# Mutating a nanobody against an actinomycete acyltransferase

The target is an acyltransferase from Actinomycetes.

Target sequence: MAARSVVREDARVWVGPGARLELGPEAKIGIRNVINVETSLTIGAGTELSWDVQILDTDFHDITDGEHRTLTRTLPVTIGEHVMIGARAMILKGVTIGDGAIIGAGSVVVHDVEPGTIVAGNPARSVGRTTGWS

Starting nanobody (both chains are numbered sequentially): QVQLQESGGGLVQAGGSLRLSCTYSGQIRSGTLFGWFRQAPGKERETVATILVANGFTQYADAVKGRFTISRDNAKDTVYLEMNSLKPEDTAVYYCASVKSARDPDNFENWGQGTQVTVSS

Predicted structure:
Amino acid sequence: MAARSVVREDARVWVGPGARLELGPEAKIGIRNVINVETSLTIGAGTELSWDVQILDTDFHDITDGEHRTLTRTLPVTIGEHVMIGARAMILKGVTIGDGAIIGAGSVVVHDVEPGTIVAGNPARSVGRTTGWS
Amino acid sequence: QVQLQESGGGLVQAGGSLRLSCTYSGQIRSGTLFGWFRQAPGKERETVATILVANGFTQYADAVKGRFTISRDNAKDTVYLEMNSLKPEDTAVYYCASVKSARDPDNFENWGQGTQVTVSS
Repeated sequence: MAARSVVREDARVWVGPGARLELGPEAKIGIRNVINVETSLTIGAGTELSWDVQILDTDFHDITDGEHRTLTRTLPVTIGEHVMIGARAMILKGVTIGDGAIIGAGSVVVHDVEPGTIVAGNPARSVGRTTGWS
Repeated sequence: QVQLQESGGGLVQAGGSLRLSCTYSGQIRSGTLFGWFRQAPGKERETVATILVANGFTQYADAVKGRFTISRDNAKDTVYLEMNSLKPEDTAVYYCASVKSARDPDNFENWGQGTQVTVSS
């Protein structure tokens, strides 16, 4: 159990049967966040989510591709330590966000984010590096 | 890159047990999945079980739930598949692989050569 992790007002957190949500020490889930975990979500120590962030590890629906294969519906999300996730960002299934990354407000993160990088946009792309935030 | 080598296959009677091993080398990340896959003659390769590096979260194909267990030993750089209550339908070549990114679990970058498991009735 992570000491002093915080879930703020009006956050909606759902963890499905057999799914796992892990919050590291001092992790913060912000106001009106929506977190839906059907497989696995890890949020590392000291990571902070601003308001209206969404983390969804599932498509909620089966989706078939152009070759008639069903896409994998749920994929784990892993967020490292000391990550800052800006307001209204969306983190989608299967994404790994490395330690110390910064996710710009309003970003839609559909690909992995390397440690110590700043990403922004929809889809989010690298816009620089960071040595920290406070 | 990850290099993978399977071992532990063999011939076993129905109801028996086997433990497959997959030794790996190279860099792995917290978002990496390791998996066991199998392919019977004339059939497509299918996922058997996966394990997430970050926290050990496991997933299994319906056909093996309750009978097979995937695990990882970090000290030995090894992923295991413990197979119990084996059935003739489990006869296949078993492969170990790692997923380049959990974001795209169908794009395995490295495969072992496979190890044969044969279950006699």

Every structure and binding outcome here is a computed prediction, not a measurement.

## Across the three CDR loops

Problem: Is predicted binding tighter or looser after the binder mutations R29G, F57L and R103E?

Solution: Far looser, so the starting design remains the baseline. In it, R29 in CDR1 forms a salt bridge with target E114, F57 in CDR2 rests on target T39 and S40, and R103 in CDR3 hydrogen-bonds to the target backbone at K93, G94 and V110. The variant cannot be placed reliably, and no single mutation can be blamed.

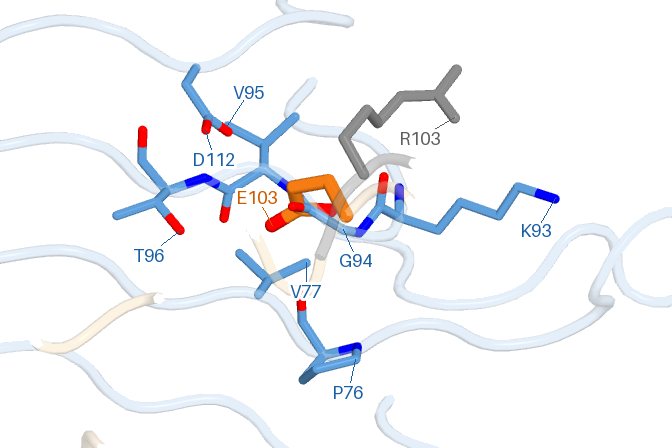
R103E laid onto the baseline pose near target K93, G94 and D112, with the old side chain gray, the new one orange and target residues blue. Here and below, any dashes link polar atoms that lie close in one sampled model; only those that persist from model to model count as bonds in the text.

Problem: Does combining L52V, F57Y and Q59L undermine the baseline's predicted binding?

Solution: Yes, severely. In the baseline's CDR2, L52 lies against target P76, F57 covers target T39 and S40, and Q59 grazes target T39 and T74. Shorter valine may fail to reach the proline, but without a dependable pose that remains a guess.

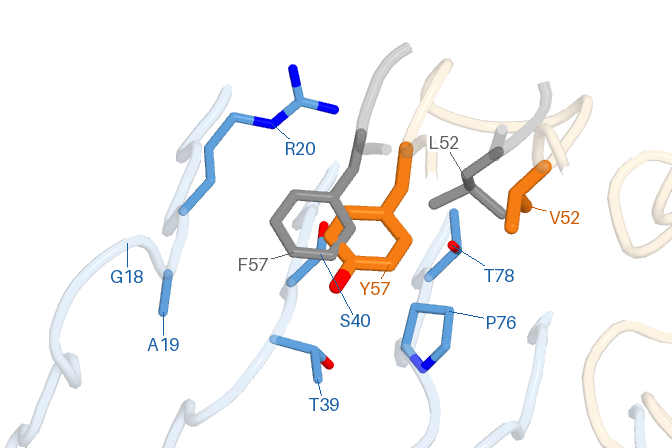
F57Y and L52V beside target T39, S40, P76 and T78.

Problem: If we swap in R29T, G31Q and L52Y, does the modelled binder hold on any differently?

Solution: Yes, it is predicted to lose much of its hold. Threonine cannot keep the salt bridge to target E114, glutamine adds bulk to CDR1 beside target T96, and tyrosine enlarges the side chain facing target P76. No clear binding mode emerges to separate these effects.

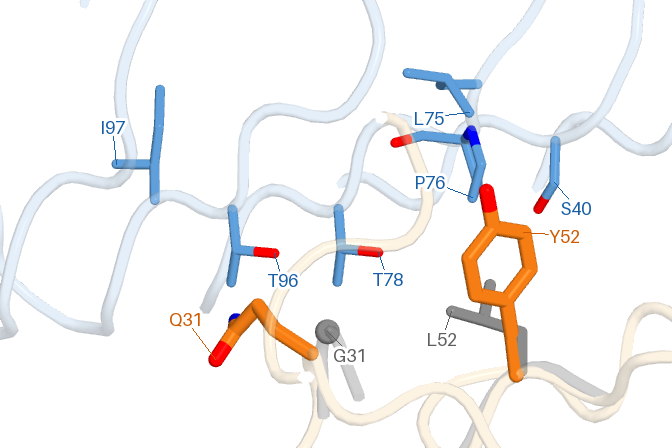
G31Q and L52Y laid onto the baseline pose near target P76, T78 and T96.

Problem: Which is predicted to bind more tightly, the baseline or the variant with N55Q, R103T and P105F?

Solution: The baseline, by far. Its N55 hydrogen-bonds to target S40 and T42, its R103 reaches the target backbone, and its P105 sits against target L75. Changing side-chain length could spoil any of these fits, though the variant's placement is too uncertain to tell.

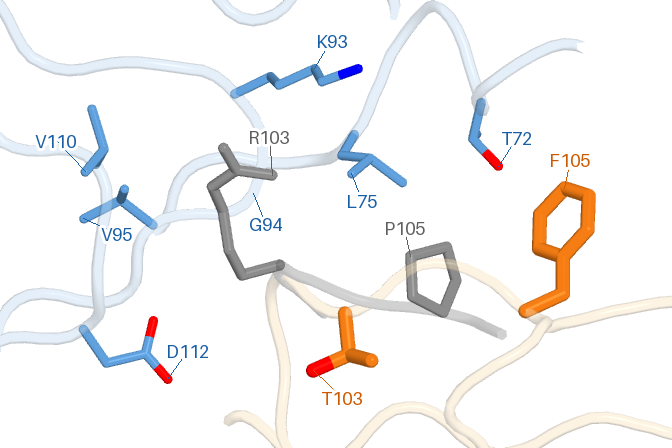
R103T and P105F laid onto the baseline pose near target L75, K93 and V110.

Problem: Consider S30R, L52Y and P105A. Do they raise, lower or preserve predicted binding?

Solution: They raise it greatly, and this variant becomes the baseline. Binder Y52 keeps leucine's contact with target P76, adds packing against T78, and hydrogen-bonds to T96 and to T78's side chain and backbone. A ring tipped with a hydroxyl plausibly suits this proline and threonine surface.

Binder R30, like the serine, only skims target T78 and T96, while A105 still meets target L75. Binder N55 gains contact with target T78, and binder D106 with target R69 and L71. The gain belongs to the mutations as a set.

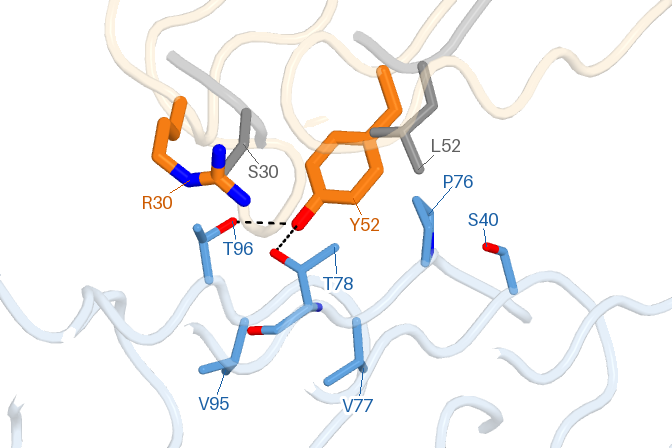
L52Y and S30R beside target P76, T78 and T96.

## Around the target's threonines and the G94 and D112 loops

Problem: How would you characterise the predicted effect of R30I, Y52F and A54M?

Solution: Strongly unfavourable. Binder I30 now leans on target T96, and M54 reaches target T42 as well as T78. However, F52 keeps only the contact with target P76, and binder N55 leaves target T78. Extra hydrophobic contact seems a poor substitute for tyrosine's hydrogen bonds, although Y52F is not isolated here.

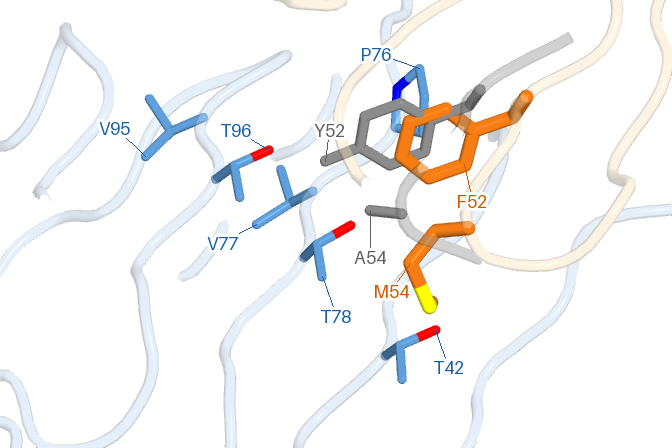
Y52F and A54M beside target T42, P76, T78 and T96.

Problem: Tighter or looser predicted binding after N55S, F57R and R103K?

Solution: Much looser, with no trustworthy pose. Serine may be too short for N55's bonds to target S40 and T42, and arginine brings charge to where F57 meets uncharged residues. Lysine keeps R103's charge but offers fewer hydrogen-bond donors to the target backbone. Any of these could contribute.

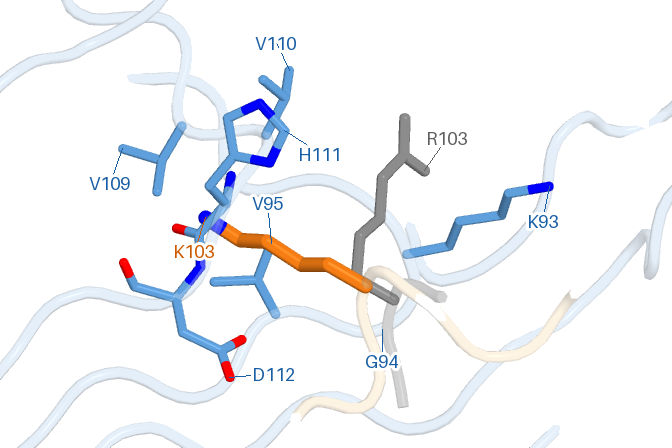
R103K laid onto the baseline pose near target K93, G94 and V110.

Problem: Does G31S undermine what the baseline already does well?

Solution: No, predicted binding keeps pace. Glycine only brushes target T96 and D112, whereas serine rests against the first and hydrogen-bonds to the second. Binder Y52 meanwhile loses its bond to the backbone of target T78, perhaps cancelling the gain. The baseline keeps G31.

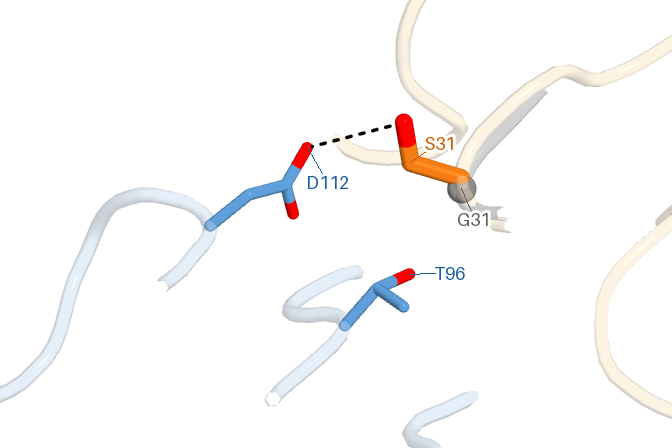
G31S beside target T96 and D112.

Problem: If we swap in G31S, F57L and R103Y together, does the binder hold on any differently?

Solution: Yes, its predicted hold is far weaker, and its position is unresolved. Since G31S alone is tolerated, suspicion falls on the other mutations or their combination. Tyrosine may be unable to copy R103's reach to the backbone of target V110.

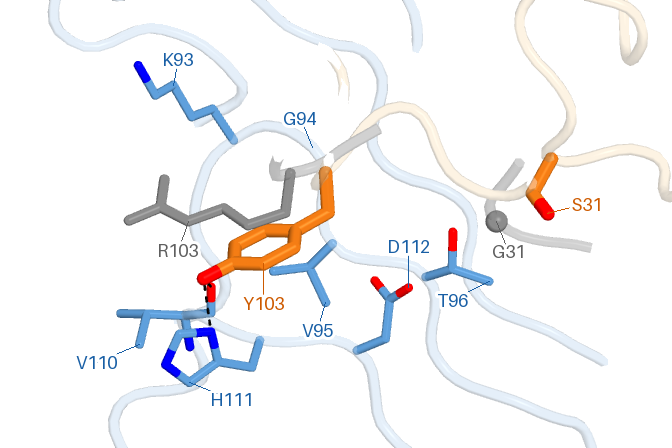
R103Y and G31S beside target G94, T96, V110 and D112.

Problem: Compare the G31L variant with the baseline: which is expected to bind more tightly?

Solution: The baseline, by a wide margin. The variant finds no convincing placement. Given that serine fits here, the space beside target T96 and D112 is probably too tight or too polar for leucine.

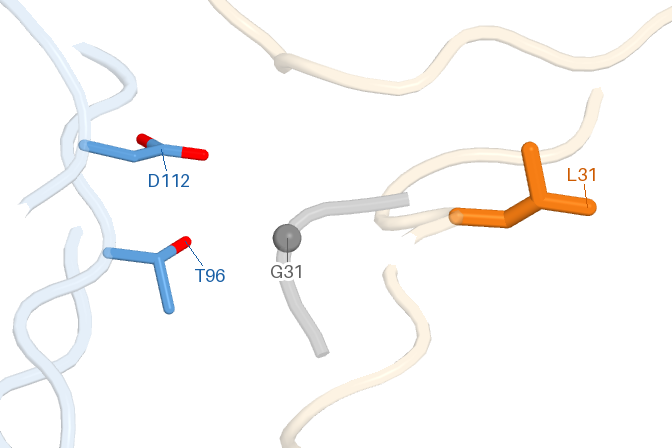
G31L laid onto the baseline pose near target T96 and D112.

Problem: Consider R103E alone. Does it raise, lower or preserve computed binding?

Solution: It lowers it sharply. Glutamate keeps the contacts with target G94 and bonds to target H111 and the D112 backbone, but loses the bond to V110 and puts negative charge near acidic D112. Binder Y52 also loses part of its grip on target T78 and T96. Repulsion and these losses apparently outweigh the new contacts, including a salt bridge from binder R30 to target D99.

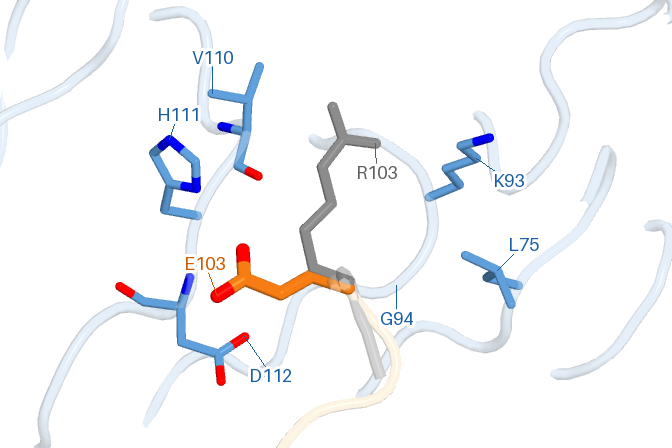
R103E beside target G94, V110, H111 and D112.

Problem: What is the predicted effect of S101A on binding?

Solution: Very unfavourable. This CDR3 serine hydrogen-bonds to target D112, and alanine lacks only its hydroxyl. The variant has no reliable pose, but so large a loss from so small a change suggests that the bond anchors the loop.

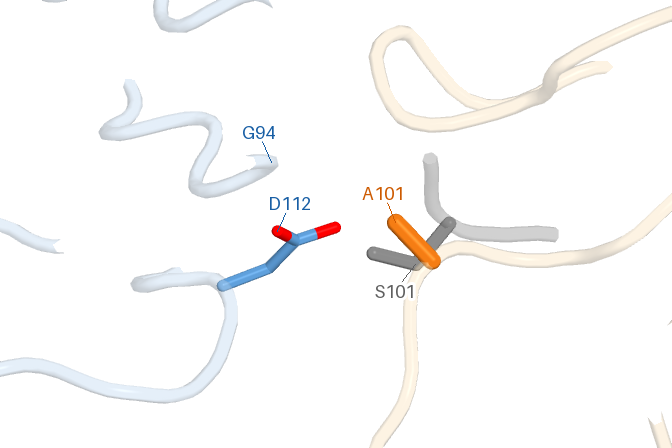
S101A laid onto the baseline pose near target G94 and D112.

## CDR2 and CDR3 along target R69 to T78

Problem: Is modelled binding tighter or looser after F57S?

Solution: Tighter, and this variant becomes the baseline. Phenylalanine lies against target T39, S40 and P76, which serine hardly reaches, while binder R103 regains a bond to the backbone of target K93. A small polar residue may suit this partly polar patch, but the local contacts do not explain the gain.

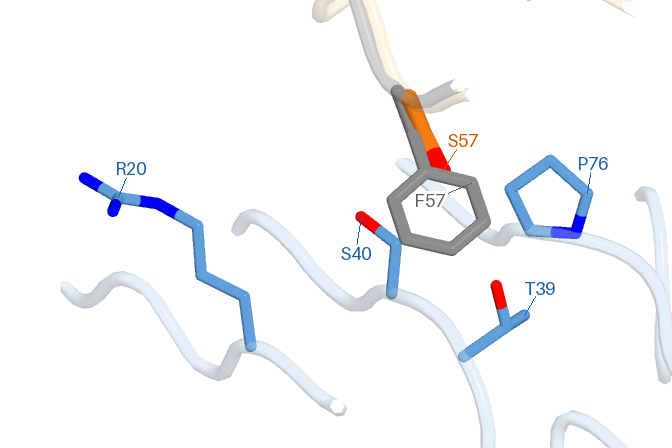
F57S beside target R20, T39, S40 and P76.

Problem: Does Y52N undermine the baseline's predicted binding?

Solution: Yes, it weakens it. Asparagine still meets target P76 but loses the packing against T78 and the hydrogen bonds to T78 and T96. Binder R30 and N55 find new partners without making up the difference. Polarity alone seems insufficient without tyrosine's reach.

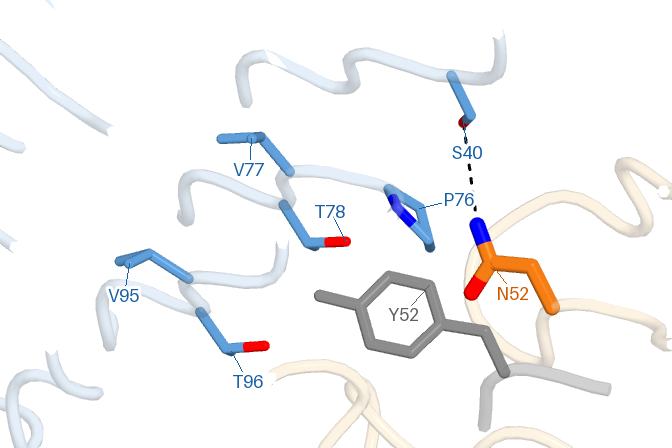
Y52N beside target P76, T78 and T96.

Problem: If we swap in R103Y, A105L and D106N, does the binder hold on any differently?

Solution: Yes, predicted binding falls steeply, and the baseline stands. In its CDR3, R103 bonds to the target backbone, A105 meets target L75, and D106 engages target R69, L71 and T72. The variant alters all three positions and yields no credible pose, so the cause stays open.

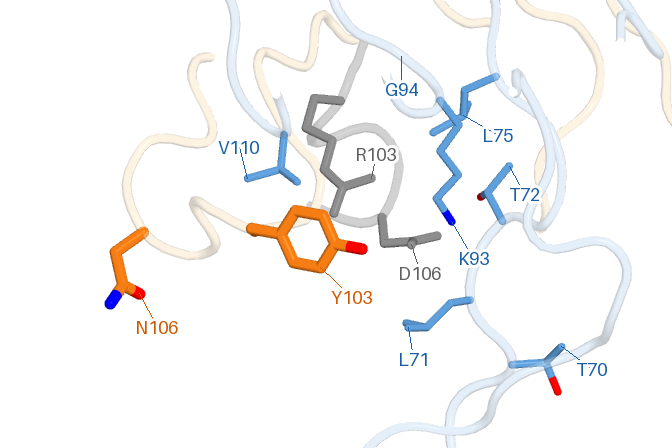
R103Y and D106N laid onto the baseline pose near target L71, T72, K93 and V110.

## The whole interface

The best design carries S30R, L52Y, F57S and P105A, and is predicted to bind far better than the starting nanobody.

Final sequence: QVQLQESGGGLVQAGGSLRLSCTYSGQIRRGTLFGWFRQAPGKERETVATIYVANGSTQYADAVKGRFTISRDNAKDTVYLEMNSLKPEDTAVYYCASVKSARDADNFENWGQGTQVTVSS

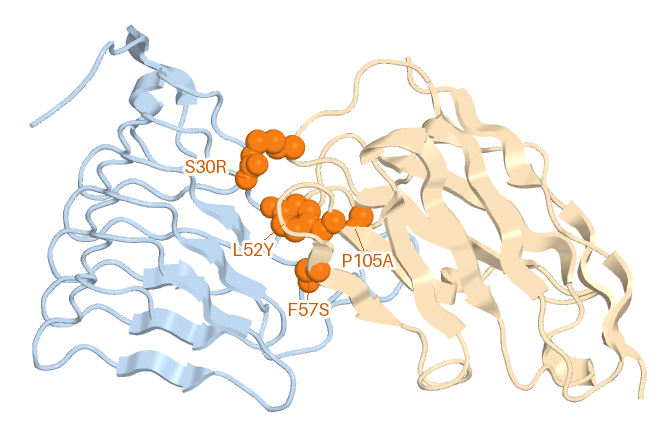
The final complex, with the target pale blue, the binder pale orange and the side chains changed from the start as orange spheres.

The predictions favour a binder that places hydrogen bonds precisely on this largely polar surface. At binder position 52 they favour tyrosine, which covers target P76 and reaches T78 and T96. In CDR3 they favour serine at 101 for target D112 and arginine at 103 for the target backbone at K93 and V110.

Binder R29 pairs with target E114, N55 with target S40 and T42, A105 with target L75, and D106 with the target loop around T72, though none of these positions is tested alone. Small residues are favoured elsewhere: glycine or serine at binder position 31, and serine over phenylalanine at 57.

The predictions argue against a bulky hydrophobic residue at 31, a short or hydroxyl-free side chain at 52, removal of the hydroxyl at 101, and negative charge at 103.